The target was human FKBP1B, a peptidyl-prolyl cis-trans isomerase of the FK506-binding protein family.

Target sequence: MGVEIETISPGDGRTFPKKGQTCVVHYTGMLQNGKKFDSSRDRNKPFKFRIGKQEVIKGFEEGAAQMSLGQRAKLTCTPDVAYGATGHPGVIPPNATLIFDVELLNLE

Starting sequence of the 93-residue minibinder: MKYTLKQILDVLDKKMDEVYEEAKKEQLKKGIPLLGLSAWIYKIFGDIYDLYDKKGLSEKETIEKLTKKYGEKYKEDIKILLKYYKKVAKELQ

Here is the predicted structure of the unmutated complex.
Amino acid sequence: MGVEIETISPGDGRTFPKKGQTCVVHYTGMLQNGKKFDSSRDRNKPFKFRIGKQEVIKGFEEGAAQMSLGQRAKLTCTPDVAYGATGHPGVIPPNATLIFDVELLNLE
Amino acid sequence: MKYTLKQILDVLDKKMDEVYEEAKKEQLKKGIPLLGLSAWIYKIFGDIYDLYDKKGLSEKETIEKLTKKYGEKYKEDIKILLKYYKKVAKELQ
Repeated sequence: MGVEIETISPGDGRTFPKKGQTCVVHYTGMLQNGKKFDSSRDRNKPFKFRIGKQEVIKGFEEGAAQMSLGQRAKLTCTPDVAYGATGHPGVIPPNATLIFDVELLNLE
Repeated sequence: MKYTLKQILDVLDKKMDEVYEEAKKEQLKKGIPLLGLSAWIYKIFGDIYDLYDKKGLSEKETIEKLTKKYGEKYKEDIKILLKYYKKVAKELQ
């Protein structure tokens, strides 16, 4: 239960997000069957969120907090740290495990 | 038929920054996480096209059907997106 992190490409290993900073990422979000539900890369526009402000699901936030600047990682989020039993109607089904390919581009 | 869904979505692409920021404000106010919001906006535009333009439902009927489909907590989001949908569609007329 929770988020699992697998490094795809290493970051600098020393610059990590701190509470209150804005993370600038590219991500691709997929269902466990491989179906993509959204991607900042497809729109060629980085996604920004403030860490520690609950703007994203718990697993994404916890996973991003463990990434160093420049790192690309696969995050696997079980439902309890994702959208749970409710899901997000039209986008995320109930009880879905989500897989994210995330790259931490910058901290602001 | 005045326009296709593809034409609608092409115009939406050009306005997406504005539409996204407005939808983001509403969803954050309600505690809805932002991941997937872009995909949701496109899905709702498709649903509006099917109901409002293809089936010819009124704005009120379109809002009612989509609110029933997605849940009451999304009613204001649906109203916002229908407003932008009409602006997008007006550019094709």

The site centred on a pocket lined by target Tyr27, Phe47, Val56, Ile57, Phe60, Tyr83 and Phe100. Around it lay the target's charged Asp38, Arg43, Lys45 and Glu55, and its loop from His88 to Val91. The helical binder approached the pocket with a loop carrying Pro33, Leu34, Leu35 and Gly36. All structures and binding effects described here were computed, not measured. Each variant was made from the best design at that point, called the template.

## Variant 1

The binder received asparagine in place of Leu35 and alanine in place of Ser38. Leu35 had lain among the pocket's aromatic and aliphatic side chains, while Ser38, in helix 2, had only grazed target Asp38 and Arg43. The variant outperformed the starting design in silico and became the template.

Asn35 made less nonpolar contact but hydrogen-bonded to the backbone of target Ile57. Ala38 rested against target Arg43, and the backbone of binder Gly36 gained a hydrogen bond to target Tyr27. Satisfying polar groups in the pocket may have outweighed the lost packing, although neither mutation was tested alone.

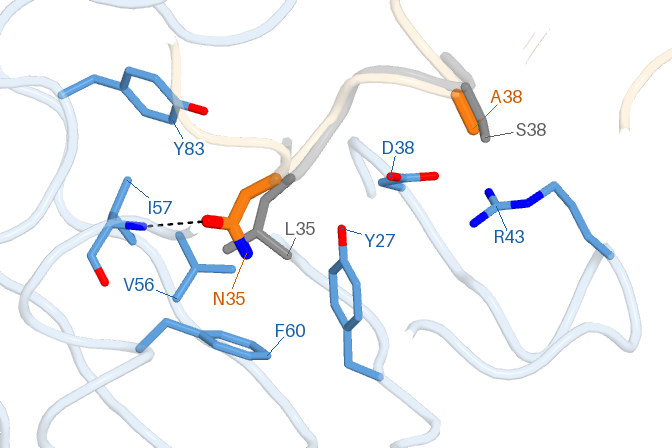
Asparagine in place of Leu35 and alanine in place of Ser38 (old side chains gray, new orange), with target residues including Arg43, Ile57 and Tyr83 (blue). These views use one predicted model apiece and draw its polar contacts as dashes; the text follows the consensus of the predictions, so the two can differ.

## Variant 2

Histidine was introduced in place of Leu28, a helix 1 residue that had leaned on target Glu55. The result was a far poorer predicted binder. His28 found no lasting partner, and binder Pro33 lost a backbone hydrogen bond to target Tyr83. Leucine probably fitted this edge better and helped to position the nearby binder loop.

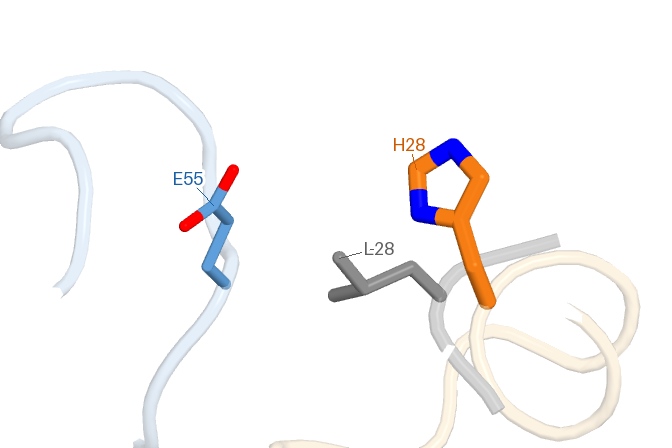
Histidine in place of Leu28, with target Glu55.

## Variant 3

This variant had glutamate in place of Pro33, which had nestled against target Val56, Ile57 and Tyr83. It was expected to be a much weaker binder. The complex could not be modelled reliably, so the new contacts were unknown. Exchanging a rigid, nonpolar ring for a flexible acid plausibly cost both loop shape and hydrophobic contact.

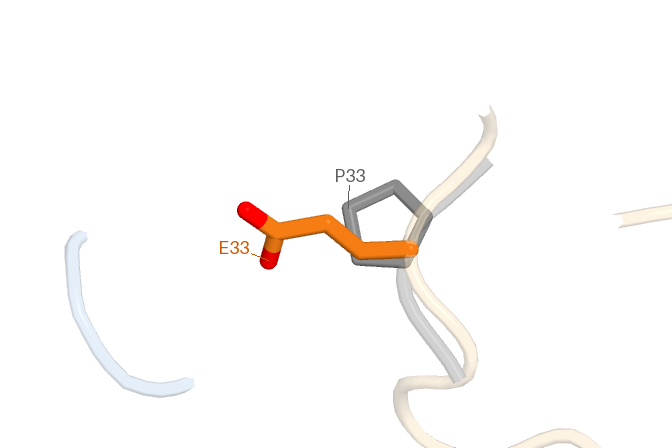
Glutamate in place of Pro33, with the old binder laid onto the new pose and no target residue near enough to draw.

## Variant 4

The mutations were glutamate in place of Asn35 and serine in place of Gly46. Asn35 had touched target Val56 and bonded to Ile57 and Tyr83, whereas Gly46, in helix 2, lay off the interface. This pair underperformed in silico.

Glu35 kept the hydrogen bonds and reached target Phe60 and Phe100, while Ser46 stayed out of contact. Burying a negative charge was the likelier cost, but an effect of serine on the helix could not be excluded.

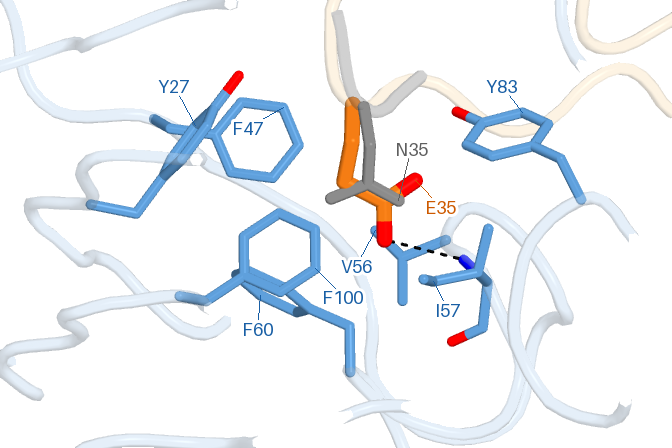
Glutamate in place of Asn35, with target residues including Val56, Ile57, Phe60 and Phe100.

## Variant 5

The binder loop took serine in place of Leu34 and isoleucine in place of Gly36. Leu34 had lain against target Phe47 and Glu55, and the Gly36 backbone had bonded to target Tyr27 and Asp38. Predicted binding was far poorer.

Ser34 retained a backbone bond to target Glu55 but lost Phe47. Ile36 touched target Phe37, Tyr83, His88, Val91 and Ile92, yet lacked glycine's hydrogen bonds. Contacts also shifted elsewhere, suggesting that added bulk, the missing leucine or both had reseated the binder.

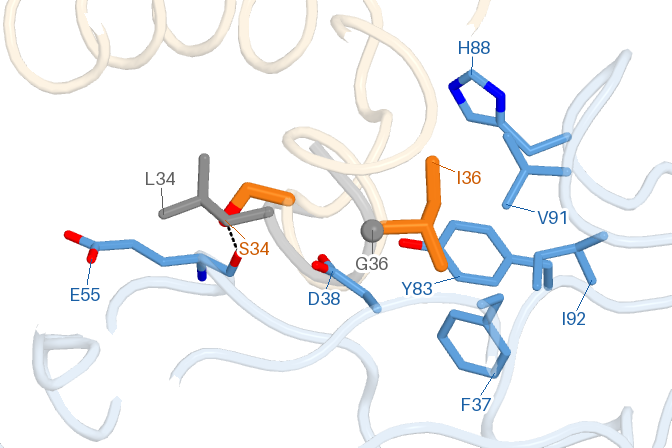
Isoleucine in place of Gly36 and serine in place of Leu34, with target residues including Asp38, Glu55 and His88.

## Variant 6

Histidine in place of Ile32 was combined with threonine in place of Trp40 and phenylalanine in place of Tyr70. Loop residue Ile32 had brushed target His88. Trp40, in helix 2, had covered target His88 and Val91 and bonded to the backbone of Pro89, which Tyr70 touched from binder helix 3. The combination was a poorer predicted binder.

Thr40 reached only target His88, Phe70 stayed on target Pro89, and His32 skimmed target Glu55. Losing the broad indole surface was a plausible cause, though not an isolated one.

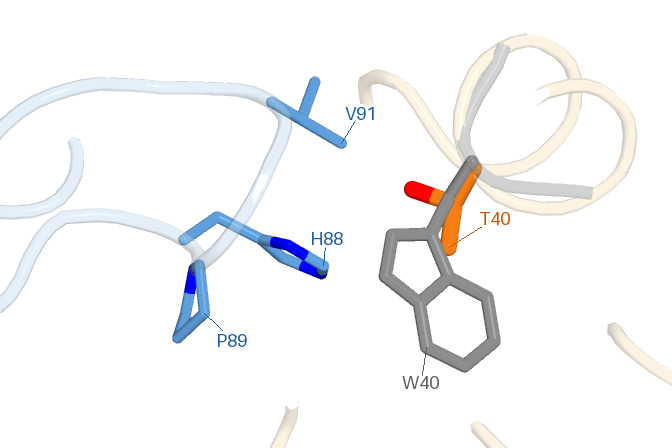
Threonine in place of Trp40, with target His88, Pro89 and Val91.

## Variant 7

The sole mutation was tyrosine in place of Gln27, which had made glancing contact with target His88 from helix 1. The variant was expected to be a stronger binder and was adopted as the template. Binder Tyr27 lay against target His88 and hydrogen-bonded to it, while binder Trp40 lost its bond to target Pro89. The rigid ring and its hydroxyl apparently reached the histidine more effectively than glutamine had.

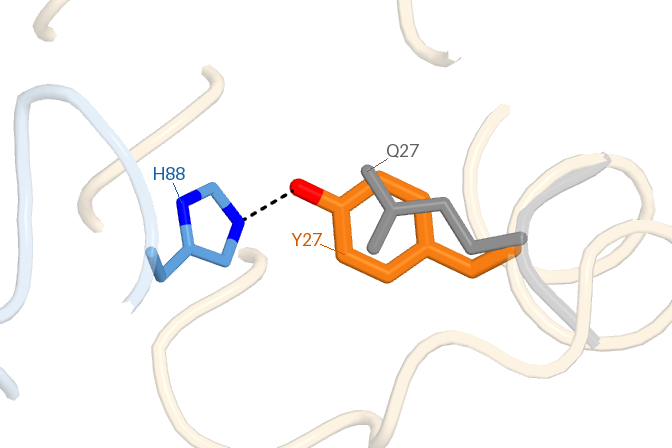
Tyrosine in place of Gln27, with target His88.

## Variant 8

Tyrosine was tried in place of Leu28, the neighbour of target Glu55. It underperformed the template in silico. Tyr28 preserved that contact and added a hydrogen bond to the glutamate, so the contacts did not explain the result. Together with variant 2, it suggested that leucine's shape suited this position better than a polar ring.

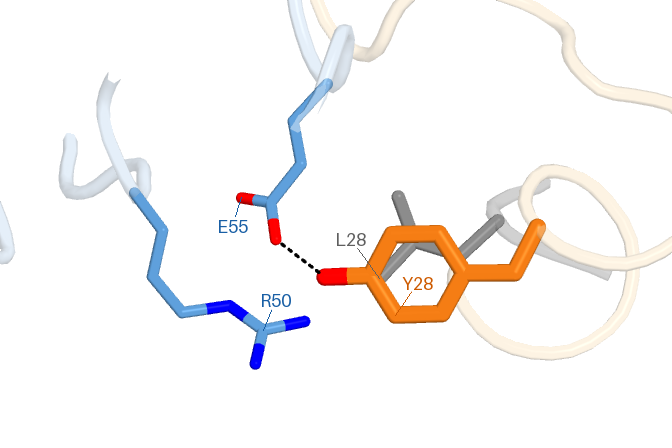
Tyrosine in place of Leu28, with target Arg50 and Glu55.

## Variant 9

This design carried methionine in place of Asn35, which had bonded to target Ile57, and proline in place of Ala38, which had touched target Arg43. Weaker binding was predicted.

Met35 made broader nonpolar contact in the pocket but lacked the Ile57 hydrogen bond. Pro38 met target Asp38 and Arg43, and binder Pro33 lost its bond to target Tyr83. Either the missing bonds or proline's constraint on the backbone could have been responsible.

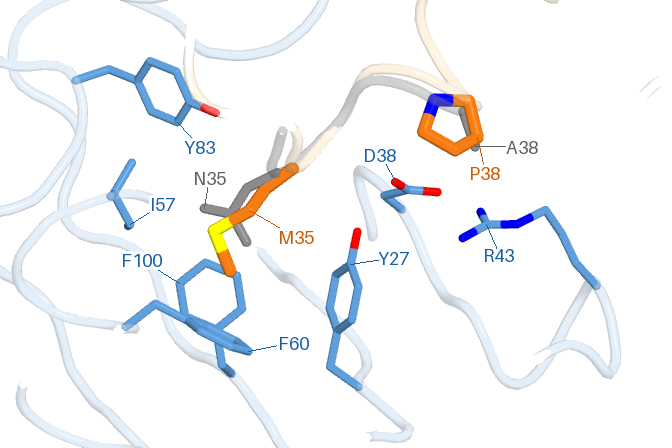
Methionine in place of Asn35 and proline in place of Ala38, with target residues including Asp38, Arg43, Ile57 and Phe60.

## Variant 10

Lysine in place of Leu34 accompanied leucine in place of Tyr70. The former position had contacted target Phe47 and Glu55, and the latter target Pro89. In silico, the variant underperformed by a wide margin.

Lys34 kept its neighbours, formed a salt bridge with target Glu55 and bonded to the backbone of target Lys48. Leu70 still touched target Pro89. However, binder Leu28 and Tyr74 parted from target Glu55 and His88, respectively. The new polar contacts perhaps failed to repay disturbed packing on both sides of the pocket.

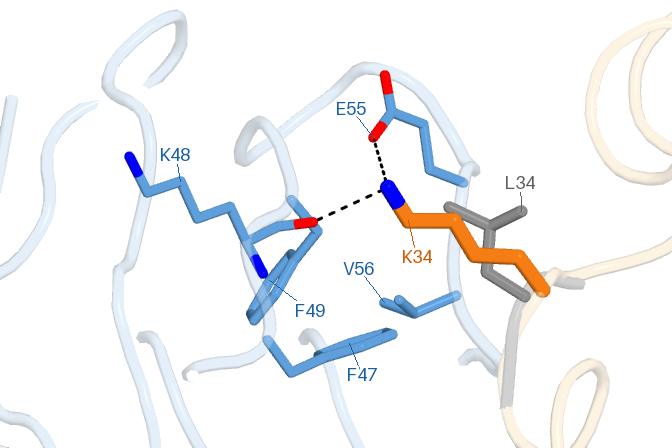
Lysine in place of Leu34, with target Phe47, Lys48, Phe49, Glu55 and Val56.

## Variant 11

The binder was given alanine in place of Tyr27, lysine in place of Leu28 and aspartate in place of Asn35. The old residues had engaged target His88, Glu55 and the pocket, respectively. This was a much poorer predicted binder.

Ala27 lost target His88. Lys28 paired with target Glu55 but approached the like charge of Arg50. Asp35 still bonded to target Ile57, although binder Gly36 lost its bond to target Asp38. Lost contact, repulsion and a buried acid may all have contributed.

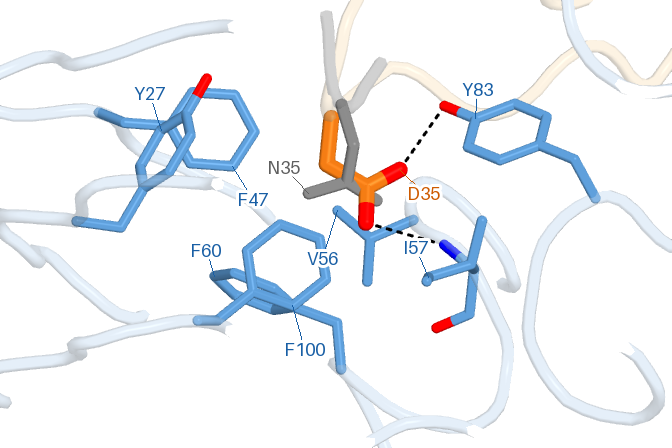
Aspartate in place of Asn35, with target residues including Val56, Ile57 and Tyr83.

## Variant 12

Proline in place of Met1, phenylalanine in place of Tyr3 and lysine in place of Gly31 altered loop positions with no persistent target contact. The variant slightly outperformed the template in silico, and all three mutations were carried forward. The new residues also stayed clear of the target, leaving the small gain unexplained.

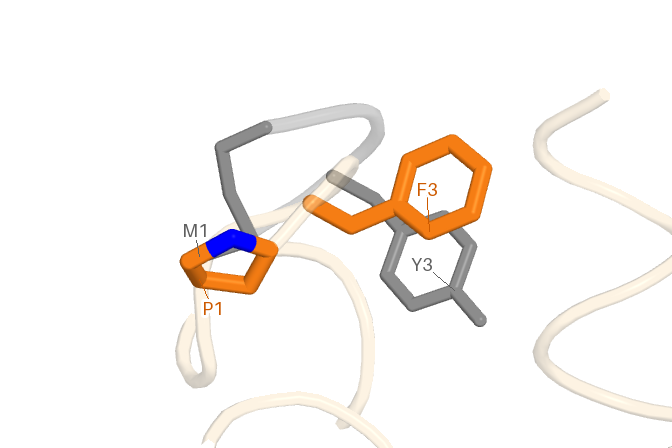
Proline in place of Met1 and phenylalanine in place of Tyr3, with no target residue near enough to draw.

## Variant 13

Helix 1 received asparagine in place of Asp10 and histidine in place of Lys15, both outside the interface. Predicted binding was about the same, and the template was retained. Neither new residue engaged the target, which probably accounted for the tolerance.

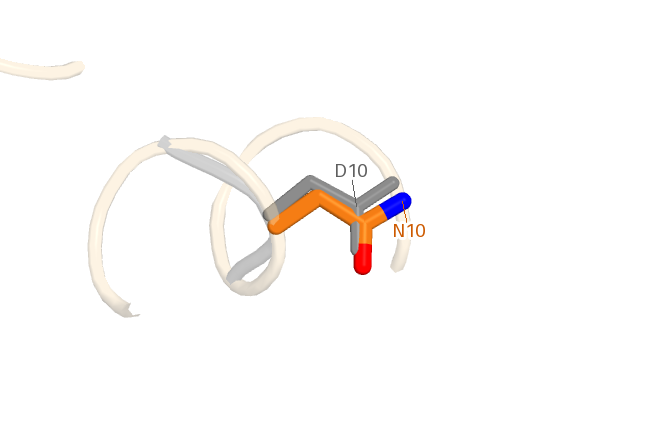
Asparagine in place of Asp10, with no target residue within drawing range.

## Variant 14

Alanine was put in place of Asp77, a helix 4 residue without a regular target partner. The variant performed much like the template in silico and was not kept. Ala77 likewise made no stable contact, suggesting that this charge mattered little to the interface.

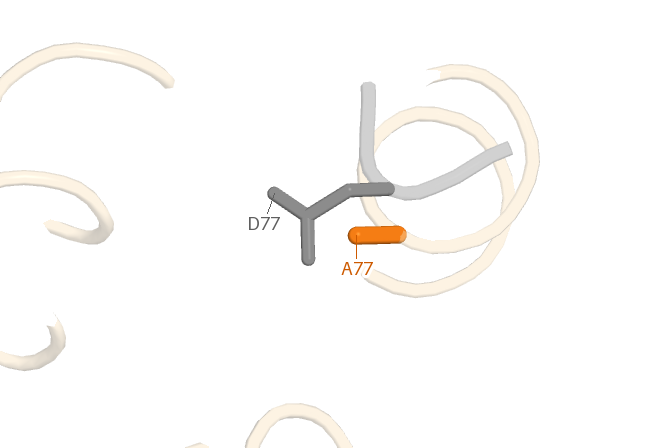
Alanine in place of Asp77, too far from the target for any of its residues to appear.

## Variant 15

This variant combined arginine in place of Gly36, valine in place of Trp40 and leucine in place of Tyr70. Gly36 had bonded to target Tyr27 and Asp38, and the two aromatic residues had covered target His88, Pro89 and Val91. It was expected to bind far more weakly.

No dependable arrangement of the complex emerged. As in variant 5, a bulky residue at position 36 may have displaced the binder loop, although the loss of aromatic surface could also have mattered.

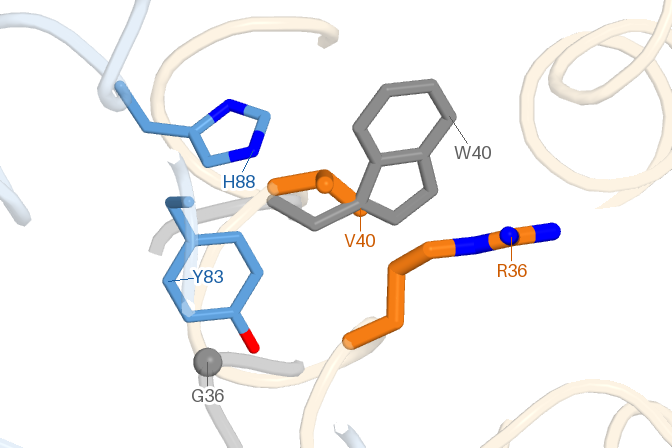
Valine in place of Trp40 and arginine in place of Gly36, with the old binder laid onto the new pose beside target Tyr83 and His88.

## Variant 16

The mutations were lysine in place of Leu28, leucine in place of Asn35 and serine in place of Ala38, at positions facing target Glu55, the pocket and Arg43, respectively. The design underperformed in silico.

Lys28 traded packing for a salt bridge with target Glu55, and Ser38 hydrogen-bonded to target Arg43. Leu35 refilled the pocket without bonding to target Ile57, while binder Asp17 lost its salt bridge to target Lys45. The outcome was consistent with variant 1, which two of these mutations reversed, but the lysine may have shared the cost.

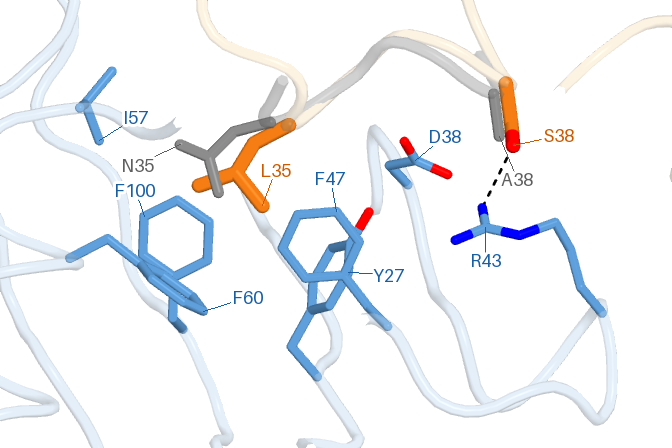
Leucine in place of Asn35 and serine in place of Ala38, with target residues including Arg43, Phe47, Ile57 and Phe60.

## Final design

The best design was variant 12, which accumulated the mutations of variants 1, 7 and 12: Pro1, Phe3, Tyr27, Lys31, Asn35 and Ala38. It was a far better predicted binder than the starting design, and its interface was modelled with moderate confidence.

Final sequence: PKFTLKQILDVLDKKMDEVYEEAKKEYLKKKIPLNGLAAWIYKIFGDIYDLYDKKGLSEKETIEKLTKKYGEKYKEDIKILLKYYKKVAKELQ

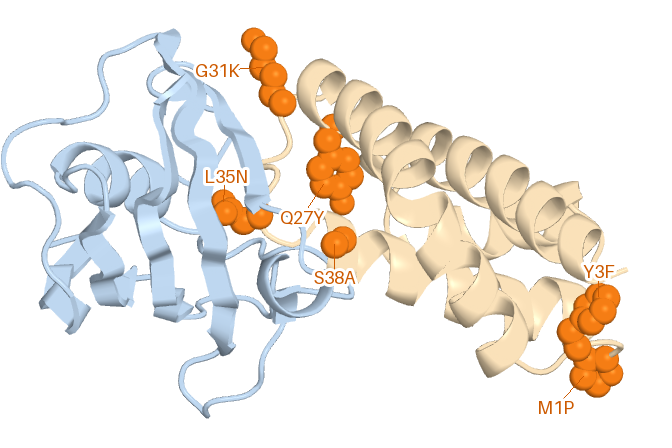
The final complex, with the target pale blue, the binder pale orange and side chains that differ from the start as orange spheres.

The predictions favored a binder loop of Pro33, Leu34, Asn35 and Gly36. Proline and leucine supplied nonpolar contact, a neutral amide bonded to the backbone of target Ile57, and glycine's backbone reached target Tyr27 and Asp38. Around this loop, they favored leucine at binder position 28 against target Glu55 and tyrosine at position 27 beside target His88. The best design also held small Ala38 against target Arg43, acidic Asp17 opposite target Lys45, and aromatic Trp40, Tyr70 and Tyr74 over the target's His88 loop. Binder Asp17 and Tyr74 were never varied.

The clearest changes to avoid were glutamate at binder position 33 and histidine or tyrosine at 28. On evidence from combined mutations only, the predictions also disfavored acidic or purely hydrophobic side chains at 35, polar residues at 34, bulk at 36 and smaller residues at 40.